# Nanobody variants against a halobacterial DUF5615 protein

The target is a DUF5615 domain-containing protein from Halobacteria.

Target sequence: MSKLLLDEHVSRICEHVLRDRGFDVSQAKDRFGEYTTDEELLQWCDRNDVVLVSNNARDFELLHRKTDHAGLLIYYDQSLPDDDPEGFARTVEEVFEQYGAEELRDEYVEIDTWYEWLQD

Starting nanobody (VHH), numbered sequentially rather than by an antibody scheme: EVQLLESGGGEVQPGGSLRLSCAASGFDISRRLMSWYRQAPGKQREWVSTIAFDGSTKYAESVKGRFTISRDNAKNTLYLQMSSLRAEDTAVYYCATSKYFSTRRDPGRLDYWGQGTLVTVKP

In silico complex, binder last:
């Protein structure tokens, strides 16, 4: 079962839809204190083979270049998981189908462009 | 270092065919989405076609049925087979990709581009 950590505040609807698609989903706000840094989150994900999902492209682009991780799924449109939680979840599922968890290790994936690709 | 090098452009009569090549180095094209774009004189670059690493393809409506994107993973080379060429297909053709796992189609957001190869369809 592929494991996801949602870094940004994402509705419980999107979390539920991802779980219904077979993911083991946690939210960072439920698992970590509010003072936990992005680097600490990513290091925890690396050690536990968890793919990190986040809207914080600026910080995670920098971290991606300097540290190992189990995979980064980055979305740039902050409203996307709330406006279309089923489409967002379907996109995440397709990324895992195309790559698999091992191939996502140390990779940075742009969710928005995959979402748009699948709408065509 | 990532490099993309297009070739195969030239002059052709209407209804003719050309095959463009894009030799890639510094990365494995089988692990990226690879795209063709074109830019006619006085116009913005426009998306032509993309091939995903599983071999699935998508085309701009203006070229669908006439152009075929393909690749040879062993040669790390992308191709665009163009047929039934028309005057409006005259353009500089570019291959392009992103440094991340991405399906970007906006030319302003792509990271790696070739130098381009000119296709001229004579009137």
């Amino acid at each position: 079962m592929s494991k996801l950590l949602l870094d940004e505040h994402v509705s419980r609807i999107c979390e539920h839809v991802l779980r219904d698609r077979g993911f083991d989903v946690s939210q960072a706000k439920d698992r970590f204190g509010e003072y936990t840094t992005d680097e600490e989150l990513l290091q925890w994900c690396d050690r536990n083979d968890v793919v990190l999902v986040s809207n914080n492209a600026r910080d995670f682009e920098l971290l991606h270049r300097k540290t190992d991780h189990a995979g980064l799924l980055i979305y740039y449109d902050q409203s996307l998981p709330d406006d279309d939680p089923e489409g967002f979840a379907r996109t995440v599922e397709e990324v895992f189908e195309q790559y698999g968890a091992e191939e996502l290790r140390d990779e940075y994936v742009e969710i928005d462009t995959w979402y748009e690709w699948l709408q065509d | 270092e990532v490099q993309l090098l297009e070739s195969g452009g030239g002059e052709v009569q209407p209804g003719g065919s050309l095959r463009l090549s894009c030799a890639a180095s510094g990365f494995d094209i089988s692990r990226r989405l690879m795209s063709w774009y074109r830019q006619a004189p006085g116009k913005q670059r426009e998306w032509v076609s993309t091939i995903a690493f599983d071999g699935s393809t998508k085309y701009a409506e203006s070229v669908k049925g006439r152009f075929t994107i393909s690749r040879d993973n062993a040669k790390n080379t992308l191709y665009l087979q163009m047929s039934s060429l028309r005057a409006e297909d005259t353009a500089v053709y570019y291959c392009a990709t992103s440094k991340y796992f991405s399906t970007r189609r906006d030319p302003g957001r792509l990271d790696y581009w070739g130098q381009g190869t000119l296709v001229t369809v004579k009137p």

All structures and effects on binding reported here come from computation, not experiment.

## R104G

Binder Arg104 sits in CDR3 and has no assignable contacts, because the starting design, the first template, cannot be placed reliably on the target. Taken on its own, R104G appears binding-neutral in the prediction. The placement stays uncertain with glycine, and the template is unchanged.

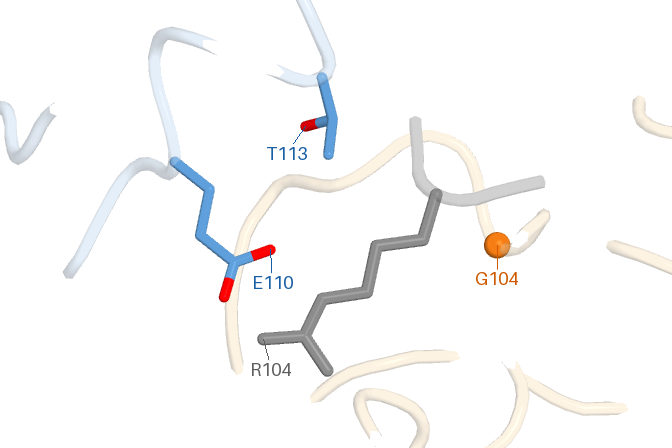
R104G near target Glu110 and Thr113, with the old side chain in gray, the new residue in orange and target residues in blue. These views use one predicted model apiece and draw its polar contacts as dashes; the discussion ignores those that don't recur across predictions.

## D54E

This change lengthens binder Asp54, a CDR2 residue with no established partners, while keeping its charge. After D54E, the predicted affinity is about the same. Glu54 only grazes target Gln98 and Trp117, probably too lightly to matter. Asp54 stays.

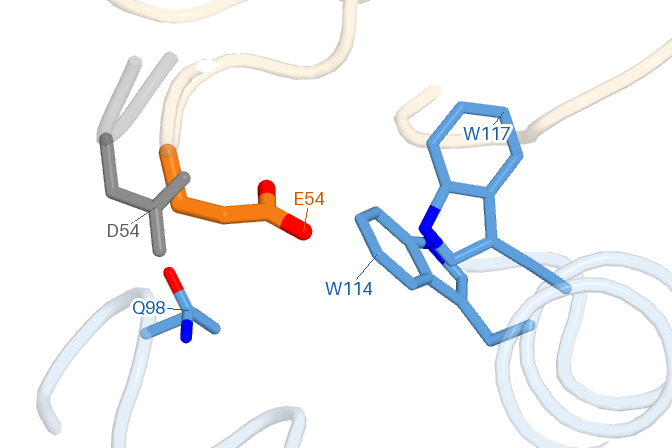
D54E with target Gln98, Trp114 and Trp117.

## S102R

Binder Ser102 in CDR3, also without defined contacts, becomes a long, positively charged arginine. With S102R, binding to the target drops, per model. No dependable binding geometry emerges to explain the drop, and the template keeps serine.

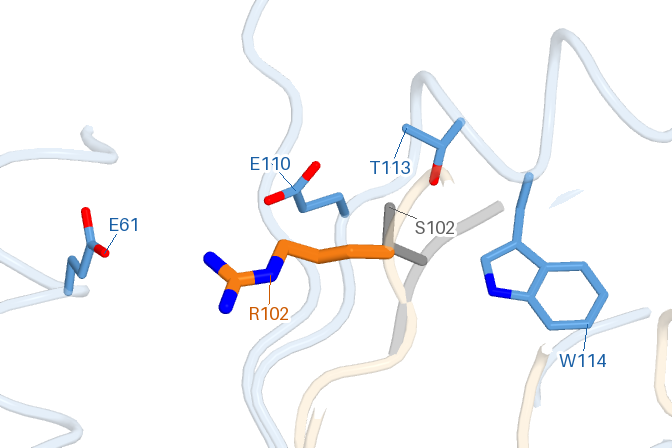
S102R with target Glu61, Glu110, Thr113 and Trp114.

## S56F/K58S

In the binder's CDR2, Ser56 gains an aromatic ring and Lys58 loses its length and charge. Neither has assignable partners in the template. Taken as a pair, the changes appear to disfavor binding in the model. The complex remains uncertain, so the loss cannot be traced to a contact or to either change. Neither is kept.

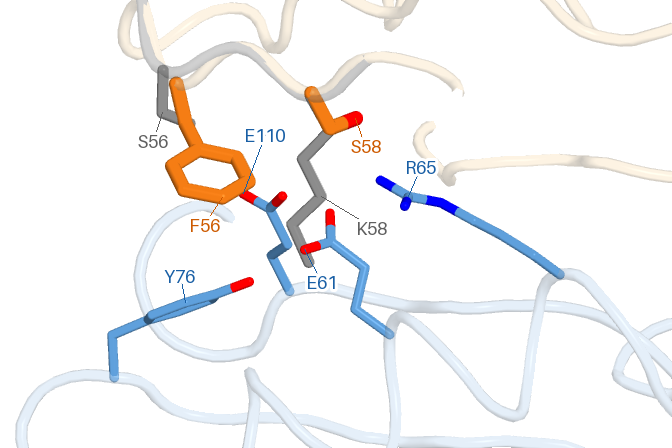
S56F/K58S, with the old binder laid onto the new pose, near target Glu61, Arg65, Tyr76 and Glu110.

## R31N

Binder Arg31 in CDR1, whose contacts are likewise unresolved, becomes a shorter, neutral asparagine. After R31N, the predicted affinity is lower. The charge or reach of arginine may matter, but this design offers no trustworthy geometry to check that against. Arg31 stays.

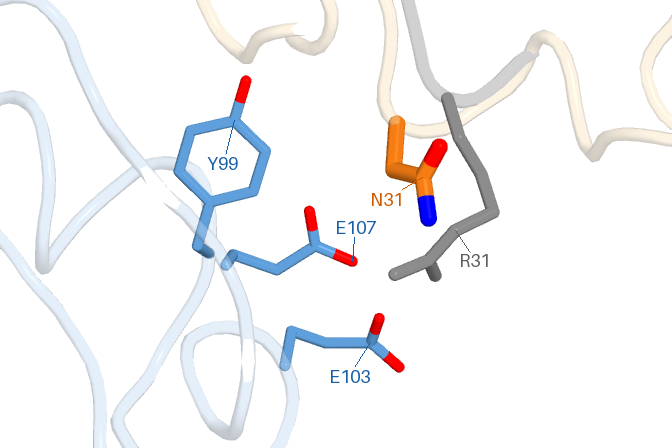
R31N with target Tyr99, Glu103 and Glu107.

## F53P/R104S

Two large binder residues without settled contacts shrink: Phe53 in CDR2 and Arg104 in CDR3. With F53P/R104S, binding to the target rises sharply, per model, and this design becomes the template.

The nanobody now adopts a defined position. Its Pro53 rests against Tyr99 in a target helix, while its Ser104 just brushes target Thr113. Proline may restrain CDR2 in a useful shape, or the smaller side chains may let the loops approach the surface. The neutral R104G result suggests that removing arginine is not enough, but neither Pro53 nor Ser104 is introduced alone, so the gain belongs to the pair.

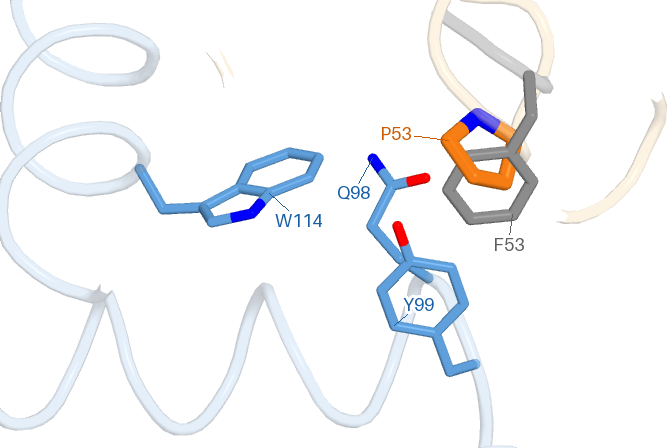
F53P with target Gln98, Tyr99 and Trp114.

## F101L

Binder Phe101 in CDR3 lies against target Tyr99 and Val109. Its backbone hydrogen-bonds to target Trp114 and to the backbone of the target strand at Tyr108 and Glu110. Taken on its own, F101L appears to strongly disfavor binding in the model.

Leu101 still touches target Tyr99 and Val109 and adds Glu107, but loses the backbone bond to Glu110. Binder Arg31 also leaves target Tyr99, and binder Lys58 and Thr103 lose their bonds to the target backbone at Asp120 and Thr113, respectively. The flat ring probably seats the loop in a way that a branched hydrophobic side chain cannot. Phe101 stays.

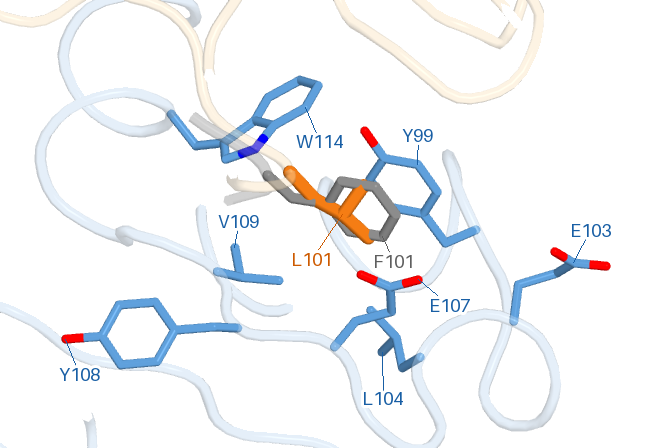
F101L with target Tyr99, Leu104, Glu107, Tyr108, Val109 and Trp114.

## K58M

Binder Lys58 in CDR2 lies along target Trp117 and Asp120 and hydrogen-bonds to the backbone of both. Methionine is similarly slender but uncharged. After K58M, the predicted affinity is much lower.

Met58 preserves the packing without the hydrogen bonds, and binder Arg31 loses contact with target Tyr99. The likely missing piece is lysine's ammonium group, which can donate to backbone carbonyls as methionine cannot. The template keeps Lys58.

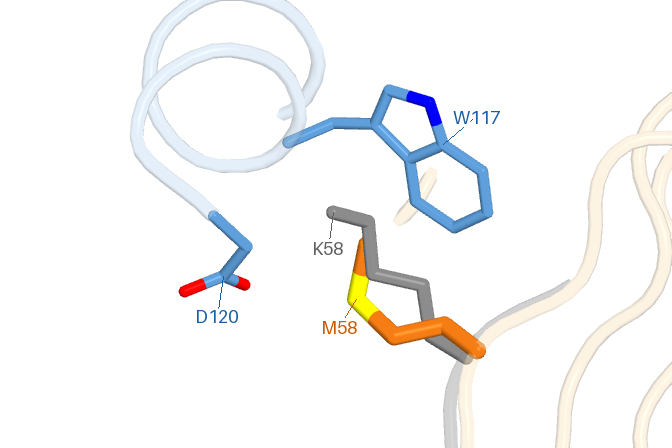
K58M with target Trp117 and Asp120.

## R105Y

Binder Arg105 in CDR3 forms a salt bridge with target Asp120. With tyrosine in its place, binding drops steeply, per model.

Tyr105 makes only glancing contact with target Trp117. Binder Lys58 and Thr103 lose hydrogen bonds to the target's Asp120 backbone and Thr113 side chain, respectively, and binder Arg109 loses its salt bridge to target Glu110. New contacts, including a salt bridge from binder Lys99 to target Glu61, evidently do not compensate. The charge pair at the target's acidic C-terminus may hold the surrounding interface in register. Arg105 stays.

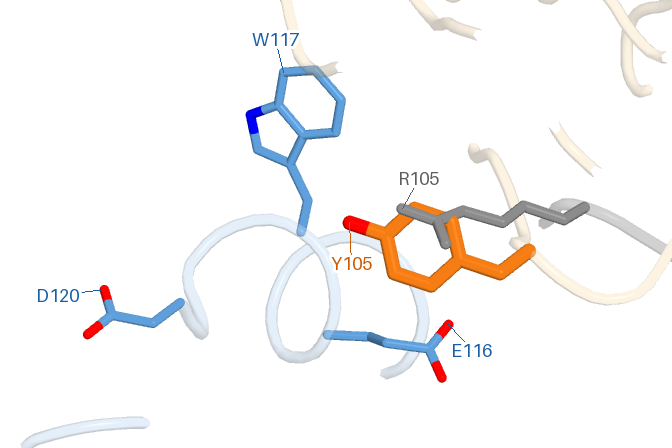
R105Y with target Glu116, Trp117 and Asp120.

## P53K

Binder Pro53 in CDR2, which rests on target Tyr99, becomes a flexible, positive lysine. Taken on its own, P53K appears to favor binding in the prediction, and it enters the template.

Lys53 keeps the contact with target Tyr99, reaches Glu103 for packing and a salt bridge, and hydrogen-bonds with both the side chain and backbone of Gln98. Binder Phe101 also gains contact with target Leu104, although binder Arg31 and Lys58 stop packing against target Tyr99 and Asp120, respectively. Lysine probably suits this spot because its hydrocarbon stem can cover the aromatic ring while its tip meets an acid.

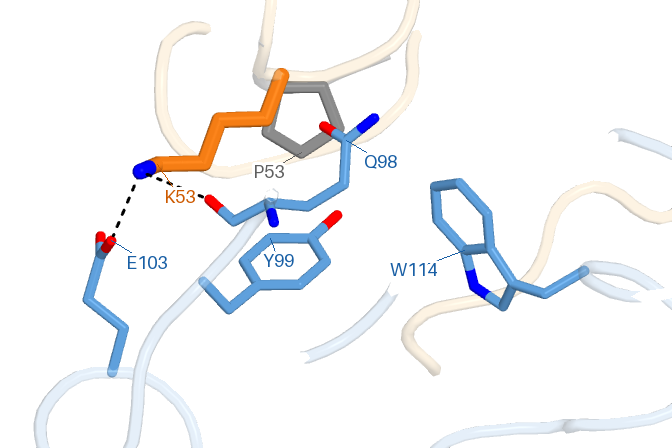
P53K with target Gln98, Tyr99, Glu103 and Trp114.

## L33P

Binder Leu33 in CDR1 sits against Trp114 on a target helix. After L33P, the predicted affinity is higher, and the change is carried forward.

Pro33 still meets target Trp114, now joined by binder Ala52, and the backbone of binder Arg31 gains a hydrogen bond to target Tyr99. In exchange, binder Arg32 loses a salt bridge to target Glu107, and binder Tyr100 loses a hydrogen bond to target Glu61. The compact, rigid proline may let CDR1 and CDR2 settle more closely around the target's aromatic residues.

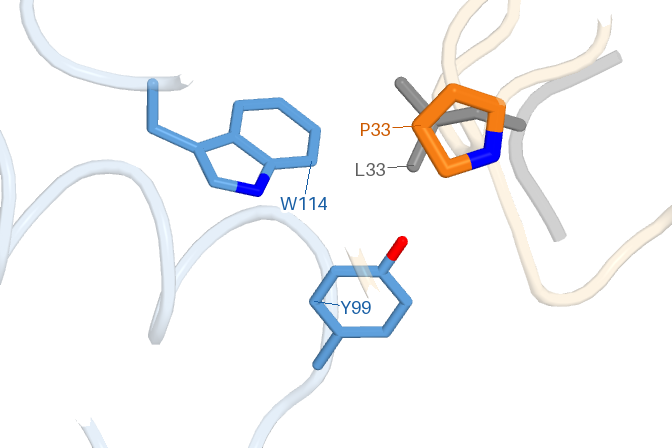
L33P with target Tyr99 and Trp114.

## R32Y/F101R

Binder Arg32 in CDR1 only skims target Tyr99, whereas binder Phe101 in CDR3 nestles among target Tyr99, Leu104, Glu107 and Val109. With R32Y/F101R, binding drops sharply, per model.

Tyr32 remains marginal. Arg101 keeps the backbone hydrogen bonds and adds a salt bridge to target Glu107, but no longer touches Leu104. Binder Ser104 gains packing with target Thr113, while binder Arg31 loses its bond to the backbone of target Glu103. Placing a charge in a largely hydrophobic site is a plausible cost, and F101L also points to a preference for phenylalanine, though a contribution from R32Y cannot be excluded. Neither change is kept.

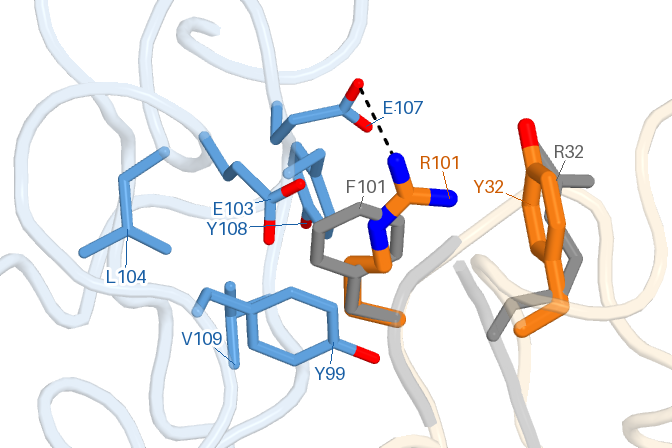
R32Y/F101R with target Tyr99, Glu103, Leu104, Glu107, Tyr108 and Val109.

## D54S/Y100N

Binder Asp54 in CDR2 touches and hydrogen-bonds to target Gln98, close to the like charge of target Glu94. Binder Tyr100 in CDR3 spans target Glu61, Tyr108 and Glu110. Taken together, D54S/Y100N appears to strongly disfavor binding in the model.

Ser54 removes the charge repulsion and keeps the hydrogen bonds, but gives up the packing. Asn100 gains a hydrogen bond to target Glu110 yet no longer reaches Glu61, and binder Ser102 loses its bond to target Thr113. Reduced surface coverage may outweigh the polar gains, although the two changes cannot be separated. The template stands.

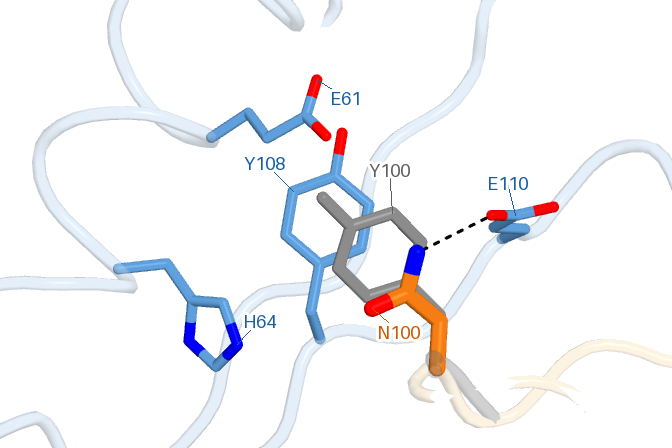
Y100N with target Glu61, His64, Tyr108 and Glu110.

## K58G/S98G

Glycine replaces binder Lys58 in CDR2, which bonds to the target backbone at Trp117 and Asp120, and binder Ser98 in CDR3, which lightly contacts target Glu110. After K58G/S98G, the predicted affinity is much lower.

The nanobody can no longer be positioned with confidence. Losing the lysine's hydrogen bonds would fit the K58M result, but added flexibility at the base of CDR3 could also contribute. Both changes are dropped.

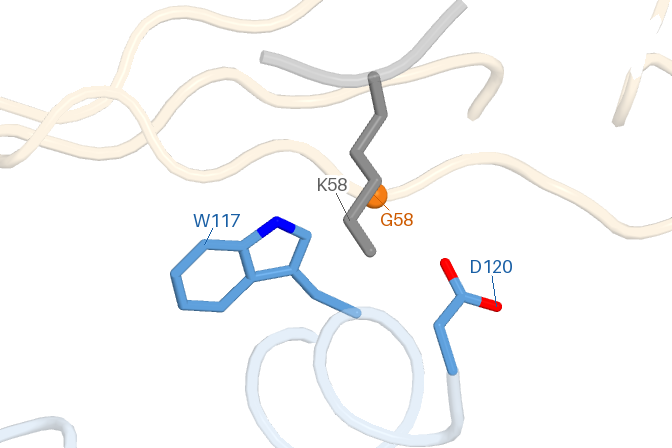
K58G with target Trp117 and Asp120.

## T103L

Binder Thr103 in CDR3 contacts target Thr113, Trp114 and Trp117, and hydrogen-bonds to Thr113 through both its hydroxyl and its backbone. With T103L, binding holds roughly steady, per model.

Leu103 retains the packing and the backbone bond but has no hydroxyl. Binder Lys53 gains packing with target Gln98, while binder Pro33 and Ala52 lose target Trp114 and binder Lys58 loses its bond to target Asp120. Extra hydrophobic surface beside the tryptophans may offset these losses. The template keeps Thr103.

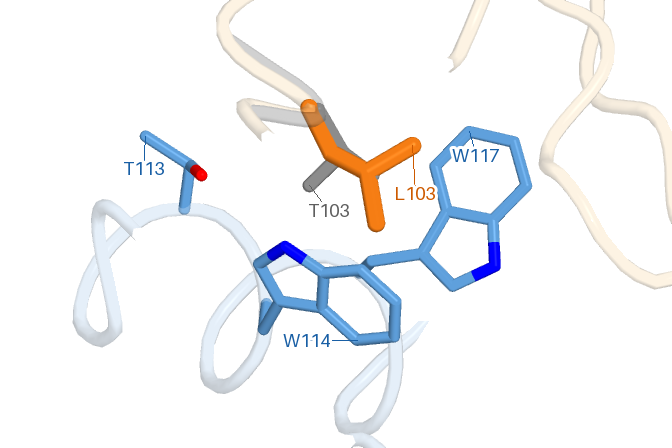
T103L with target Thr113, Trp114 and Trp117.

## T50V

Binder Thr50 in CDR2 leans on target Trp117, and valine swaps its hydroxyl for a methyl group. Taken on its own, T50V appears binding-neutral in the prediction. Val50 makes the same contact, suggesting that shape matters more here than polarity. Thr50 stays.

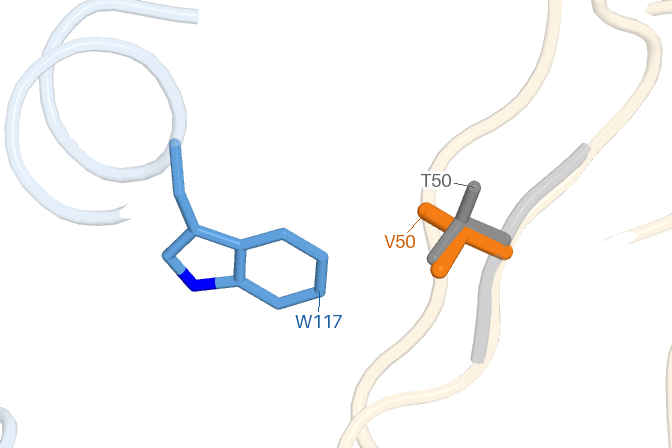
T50V with target Trp117.

## The highest-ranked design

The best design is L33P/F53K/R104S relative to the start. It has a confidently modelled interface and is predicted to bind far better than the starting nanobody.

Final sequence: EVQLLESGGGEVQPGGSLRLSCAASGFDISRRPMSWYRQAPGKQREWVSTIAKDGSTKYAESVKGRFTISRDNAKNTLYLQMSSLRAEDTAVYYCATSKYFSTSRDPGRLDYWGQGTLVTVKP

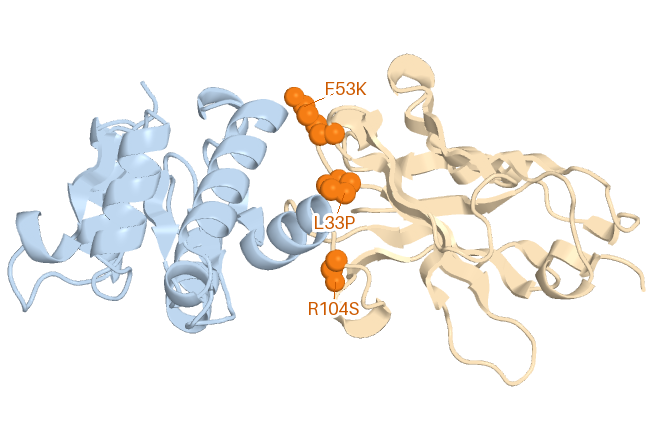
The whole final complex, with the target in pale blue, the binder in pale orange and the side chains changed by L33P/F53K/R104S as orange spheres.

## What this target wants from a binder

The predictions favor a CDR3 that pairs its backbone with the target strand at Tyr108 and Glu110 and sets binder Phe101 among target Tyr99, Leu104 and Val109. Beside it, binder Tyr100 supplies broad packing, and the small Ser102 hydrogen-bonds to target Glu110 and Thr113.

Around that center, they favor long, positive side chains facing the target's acids and backbone carbonyls. Binder Arg31 pairs with target Glu103 and Glu107, binder Lys53 with target Glu103, binder Arg105 with target Asp120, and binder Arg109 with target Glu110. Binder Lys58 donates hydrogen bonds to the target's C-terminal backbone.

Target Trp114 and Trp117 are covered by compact binder residues: Pro33, Thr50, Ala52 and Thr103. Valine at binder position 50 and leucine at 103 are tolerated without predicted gain. Binder Ser104 is supported only as part of a paired change.

The predictions argue against replacing binder Phe101, even with hydrophobic leucine, against removing the charge at binder positions 31, 58 or 105, against arginine at 102, and against shrinking 54 and 100 together. A new salt bridge or hydrogen bond is not enough reason to keep a change, since several designs gain one and still lose predicted affinity.